Substitutions in a nanobody against an MPN domain-containing protein

The target, an MPN domain-containing protein: MIALEEGHIDEIRQHGERDYPFECCGLMLGRFDGGRKNVVETYPISNAREEAAKRNRFLIRPEELMRGEKRAREQGLDVVGFYHSHPDDRAVPSQYDLEHAWPTYSYIVIAVEKGHAADLRSWQMESDRSRFNEEEITGGLLTPERNNHASHHHHTHAFATVRRRRI

The starting nanobody, numbered sequentially like the target: QVQLQESGGGLVEAGGSLRLSCLGSGLNSDYYMMGWFRQAPGKEREFVASIRGFFGSTNYADSVKGRFTISRDNAKNTVYLQMSSLKPEDTAVYYCAGTETGLPMVWGQGTQVTVSS

A model of the two together, with the target as the first chain:
Amino acid sequence: MIALEEGHIDEIRQHGERDYPFECCGLMLGRFDGGRKNVVETYPISNAREEAAKRNRFLIRPEELMRGEKRAREQGLDVVGFYHSHPDDRAVPSQYDLEHAWPTYSYIVIAVEKGHAADLRSWQMESDRSRFNEEEITGGLLTPERNNHASHHHHTHAFATVRRRRI
Amino acid sequence: QVQLQESGGGLVEAGGSLRLSCLGSGLNSDYYMMGWFRQAPGKEREFVASIRGFFGSTNYADSVKGRFTISRDNAKNTVYLQMSSLKPEDTAVYYCAGTETGLPMVWGQGTQVTVSS
């Protein structure tokens, strides 16, 4: 489970739209809390992939990861996950994403359809790295009783979609 | 070409300690992620610990927190797993794994750890 505020979701959506038709990417800085991840800050990174690959691949250079890690340490935070966009494709991890993922982190994928942010979903790698499972997104600035997180629409564990935070 | 080689496995009594080593050849030393996975007989492989990036940030599976410590020596291109307070359920083949940016994960051959009661 990952906790995201609406502001963080909006930042990721805007980054995905800005970089369309290329994949965007970045870090999520926050705290691990008993198997949960509480996001405090997003950290956008320029996609380092060569031009021909940027439409369906992303790459974070070691120097950019180090800068993001330094930012996290200065704030008493950790890297809890990564995000990237899928231009004109589903918010579902690809085979490439599977090959590069670690079980510790949350992996947010945002679909950007014809330059407009659409579904945003979070994924966590199985401990054996065999597959991604969709991870519940929680959060917001309101209390659970006030916010009623369940009201927008669906998770994906059957046919359900991620509870959309006004993507 | 990146290659990973584990060592330090063996037989140990419950409550004992072992240190596993993973020598990485061909890795660029400061900016990649390394870690340990394990597979017990008849079970799926599972994540144990990782160490990441320039600052050596670490993560642990809940089942090993407080008992296992991952560390590295960049001058030797080696990652260590110090295991303490070992339990019979820690019995497994332990695999080293590593990722460089833009490359798929690489695996070692594994080293057997057996914890007797």

All structures and binding outcomes here are computed predictions, with no experimental measurements behind them.

1. Leucine in place of Phe54, threonine in place of Asn59 and glutamine in place of Met105 gave a large predicted loss against the starting nanobody, the initial reference. The original residues had touched target Met66, Phe32 and Thr104, and Trp102 and Arg129, respectively. The variant had no reliable pose, leaving the cause unclear.

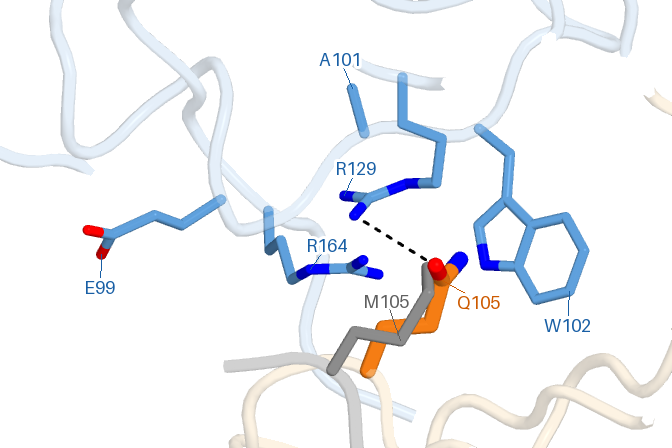
Glutamine in place of Met105 near target Trp102 and Arg129, with the old side chain gray, the new one orange and target residues blue. Dashes in these pictures mark polar contacts in a single prediction; the description keeps to bonds found in a majority of the models.

2. With histidine in place of Phe55 and tryptophan in place of Thr101, predicted affinity was lower. The smaller, more polar ring in CDR2 kept target Glu69 and Arg73 but lost Lys70. Trp101 in CDR3 reached target Arg61 and Pro62 as well as Leu59, yet this broader contact did not save the pair.

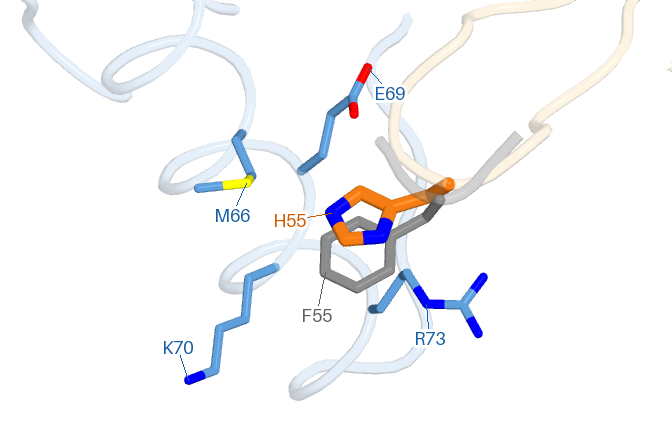
Histidine in place of Phe55, with target Glu69, Lys70 and Arg73.

3. Lysine in place of Met34 and arginine in place of Gly102 made the modelled interface deteriorate sharply. Both original residues had only grazed the target, and no dependable pose emerged. Position 34 usually points into a nanobody's core, where a charge could disturb the fold.

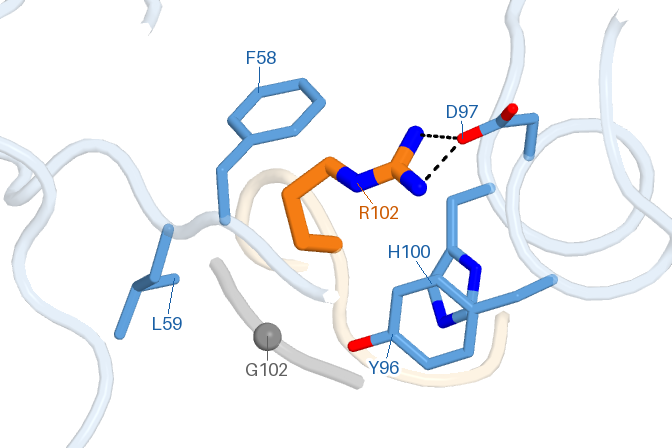
Arginine in place of Gly102, with target Phe58, Leu59, Tyr96 and His100.

4. Tyrosine in place of Phe55, together with asparagine in place of Met105, left predicted affinity much lower. The complex could not be modelled with confidence. As in the first variant, a polar amide had replaced the methionine lying against target Trp102 and Arg129, suggesting a need for nonpolar packing there.

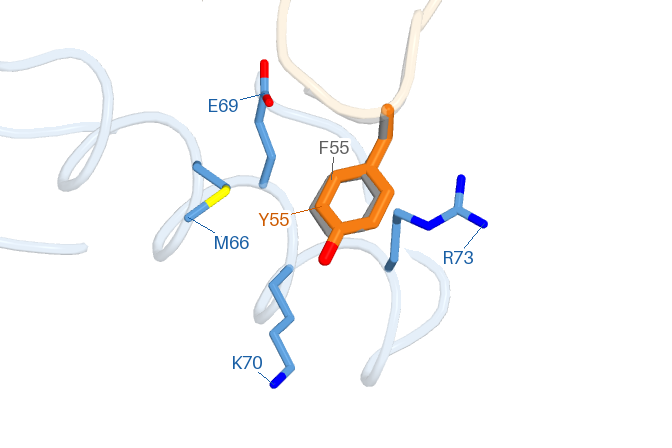
Tyrosine in place of Phe55, beside target Met66, Glu69, Lys70 and Arg73.

5. Aspartate in place of Ser50, valine in place of Phe55 and glutamate in place of Leu103 produced a predicted gain. Asp50 kept the packing on target Trp102 and added hydrogen bonds to it and to Thr104, plausibly because a carboxylate accepts them well. Val55 gave up target Lys70 and Arg73 but made a backbone hydrogen bond to Glu69, while Glu103 made little contact. This variant became the reference.

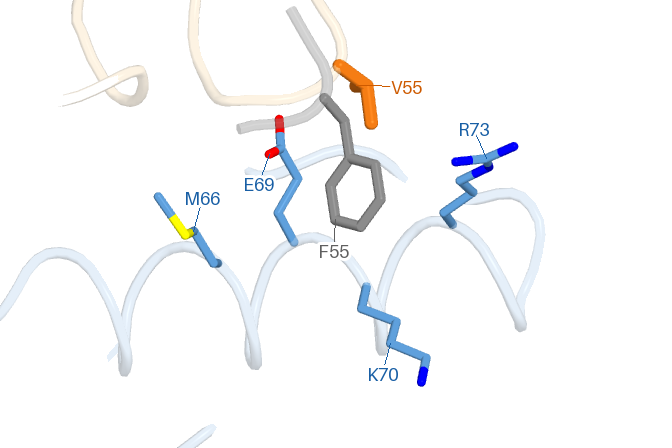
Valine in place of Phe55, with target Glu69, Lys70 and Arg73.

6. The modelled interface deteriorated with asparagine in place of Tyr31 and serine in place of Thr101. The new side chains hydrogen-bonded to the target backbone at Pro62 and Ile60, respectively. However, the tyrosine's packing on target Leu65, Met66 and Glu69 disappeared, as did the threonine's on Leu65. Small polar groups apparently could not make up for uncovering this partly hydrophobic helix.

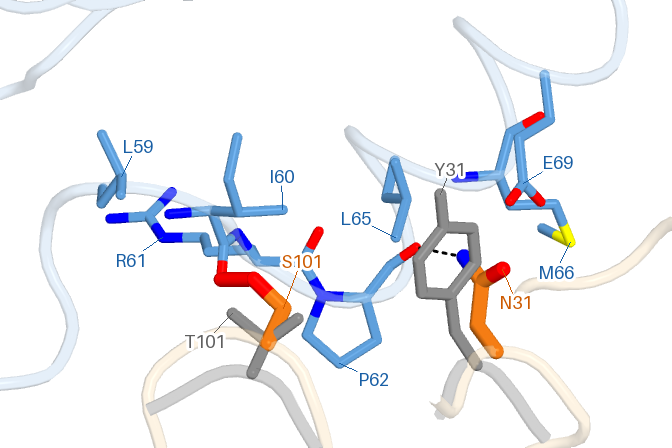
Asparagine in place of Tyr31 and serine in place of Thr101, near target Ile60, Pro62 and Leu65.

7. Proline in place of Val55, serine in place of Asn59 and histidine in place of Met105 brought a large predicted loss. Pro55, which has no backbone amide hydrogen, traded the bond to target Glu69 for contact with Arg73, and the binder's Tyr31 and Phe54 lost packing on that helix. Position 59 remained marginal. His105 added hydrogen bonds to target Glu99, Ala101 and Arg129, so extra contacts alone did not ensure improvement.

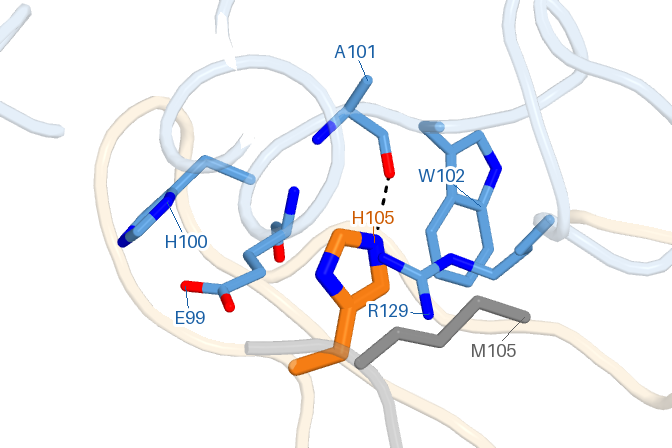
Histidine in place of Met105, among target Glu99, Ala101, Trp102 and Arg129.

8. Predicted affinity was far lower with leucine in place of Tyr31 and tyrosine in place of Phe54. Tyr54 reproduced the phenylalanine's contacts with target Met66 and Glu69, whereas Leu31 held no lasting contact. Losing the CDR1 ring's hold on the target helix seems the likelier cause.

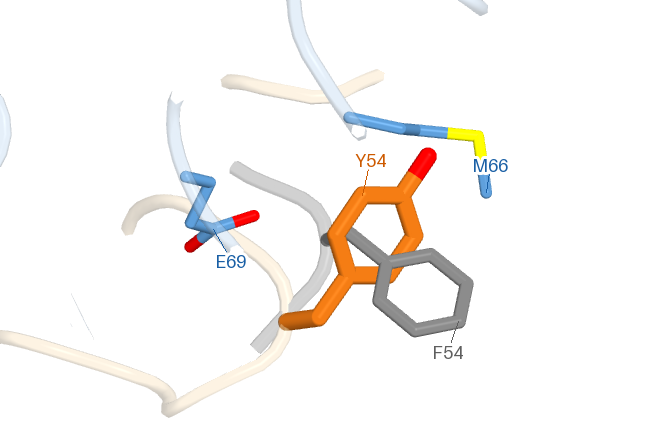
Tyrosine in place of Phe54, with target Met66 and Glu69.

9. Phenylalanine in place of Val55 and asparagine in place of Thr99 improved the modelled interface. The restored ring again spanned target Glu69, Lys70 and Arg73, whose long side chains offer nonpolar stems to rest on. In CDR3, where threonine had simply packed on target Trp102, the Asn99 amide hydrogen-bonded to that residue and to the His100 backbone. Both substitutions passed into the new reference.

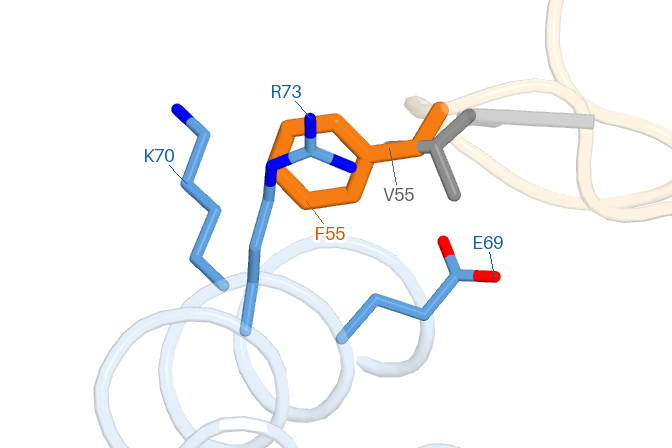
Phenylalanine in place of Val55, against target Glu69, Lys70 and Arg73.

10. Serine in place of Gly53 and leucine in place of Thr101 yielded a predicted gain. Leu101 retained the backbone hydrogen bond to target Ile60 and the packing on Ile60 and Phe82, while exchanging Phe58 for Leu65. An aliphatic side chain probably suits these hydrophobic neighbors. Ser53 stayed peripheral, and the binder's Arg52 gained a salt bridge to target Glu69. The pair was carried forward.

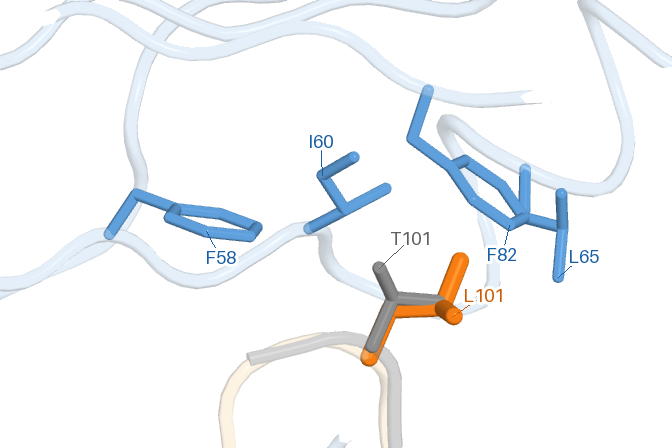
Leucine in place of Thr101, with target Phe58, Ile60, Leu65 and Phe82.

11. Histidine in place of Glu103 and glutamine in place of Pro104 resulted in a predicted loss. His103 still touched target Leu59 but lacked the salt bridge that glutamate had by now formed with Arg49. Gln104 lost the proline's packing on target Tyr96 and may also have loosened CDR3.

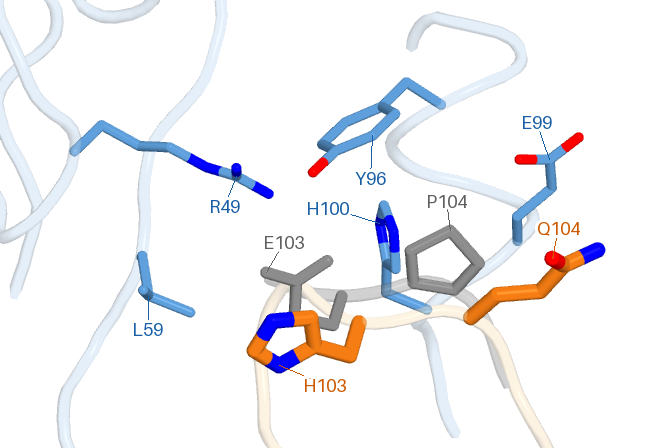
Histidine in place of Glu103 and glutamine in place of Pro104, near target Arg49, Leu59 and Tyr96.

12. With tyrosine in place of Phe54 and phenylalanine in place of Gly102, predicted affinity was higher. Glycine had offered only backbone hydrogen bonds. Phe102 kept the one to target Tyr96 and packed among Cys25, Phe58, Ile60, Phe82 and His100, apparently filling a largely hydrophobic pocket. Tyr54 hydrogen-bonded to the target's Pro62 backbone and extended its packing to Leu65 and Glu69, which the binder's Tyr32 now also engaged. This variant took over as the reference.

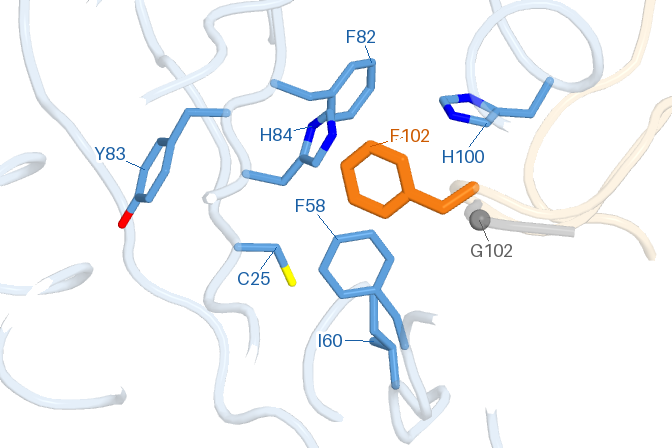
Phenylalanine in place of Gly102, among target Cys25, Phe58, Ile60, Phe82 and His100.

13. The modelled interface deteriorated greatly with tyrosine in place of Met33 and aspartate in place of Phe102. Asp102 formed a salt bridge with target Arg49 but left the pocket unfilled. The stiffer Tyr33 kept target Trp102 while losing Phe82 and Tyr105. Electrostatic attraction seemingly could not offset so much lost nonpolar contact.

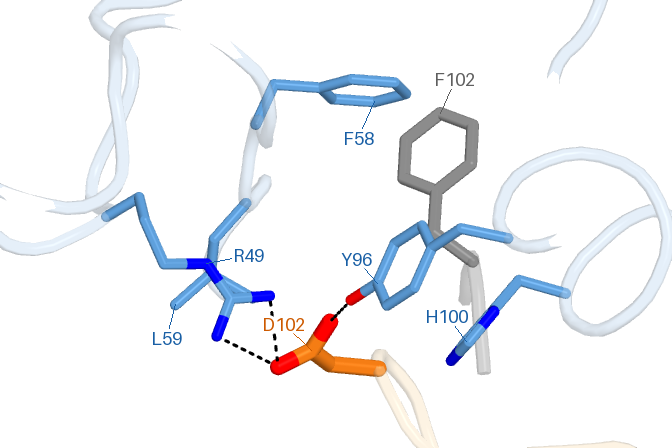
Aspartate in place of Phe102, with the old binder overlaid on the new pose near target Arg49, Phe58 and Tyr96.

14. Tryptophan in place of Phe55, tyrosine in place of Asn59 and glutamate in place of Pro104 led to a large predicted loss. Trp55 reached nothing beyond the phenylalanine's partners. Tyr59 gained target Phe32 but lost a hydrogen bond to Tyr105, and Glu104 let go of target Tyr96, perhaps repelled by nearby Glu99. The binder's Tyr32 also lost target Glu69 and Phe82.

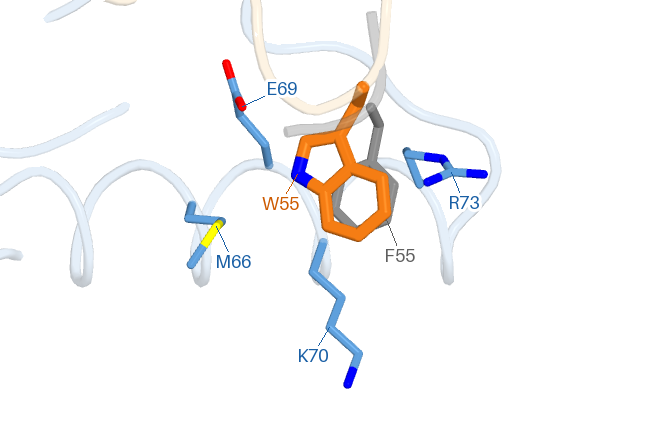
Tryptophan in place of Phe55, beside target Glu69, Lys70 and Arg73.

15. Predicted affinity fell steeply with phenylalanine in place of Tyr32, serine in place of Asp50 and threonine in place of Asn99. Each substitution removed a hydrogen bond, to target Glu69, Thr104 and the His100 backbone, respectively. The ring at position 32 also lost nearly all its packing, suggesting that the hydroxyl had helped seat it.

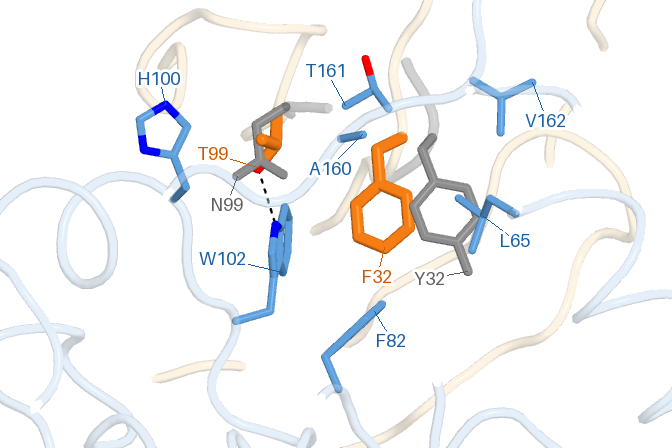
Phenylalanine in place of Tyr32 and threonine in place of Asn99, with target Leu65, Phe82, His100 and Trp102.

16. Threonine in place of Tyr32 and leucine in place of Pro104 caused a large predicted loss. The shorter Thr32 touched target Pro62 and Leu65 but no longer reached Glu69 or Phe82. Leu104 lay against target Glu99 instead of Tyr96, so nonpolar character alone did not reproduce proline's fit.

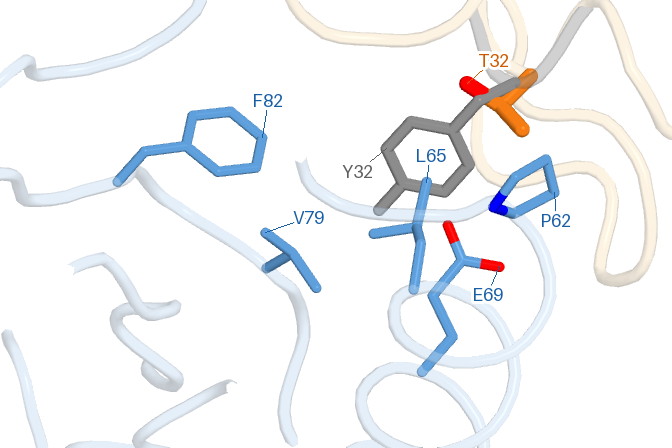
Threonine in place of Tyr32, with target Pro62, Leu65, Glu69 and Phe82.

Variant 12 was the best overall, with a confidently modelled interface and much higher predicted affinity than the starting nanobody: QVQLQESGGGLVEAGGSLRLSCLGSGLNSDYYMMGWFRQAPGKEREFVADIRSYFGSTNYADSVKGRFTISRDNAKNTVYLQMSSLKPEDTAVYYCAGNELFEPMVWGQGTQVTVSS

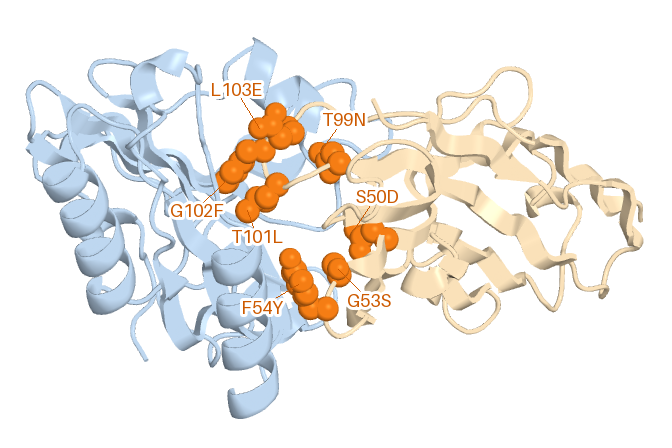
The final complex, with the target pale blue, the binder pale orange and side chains that differ from the start as orange spheres.

Because substitutions always came in groups, individual preferences remain inferences. The predictions favor hydrophobic Leu101 and Phe102 in the binder's CDR3, covering the target patch around Ile60 and Phe82. Beside them, they favor Pro104 against target Tyr96 and an acidic residue at 103, which finally paired with target Arg55.

Around target Trp102, they favor nonpolar Met33, Phe37, Phe47 and Met105, with Asp50 and Asn99 supplying hydrogen bonds. Along the target helix bearing Glu69, they favor aromatic Tyr32, Tyr54 and Phe55, plus Arg52 forming salt bridges to target Glu69 and Asp78.

The modelled results argue against a charge at binder position 102, polar residues at 105, and replacing Tyr31, Tyr32 or Pro104. Above all, they discourage giving up close packing for a new hydrogen bond or salt bridge.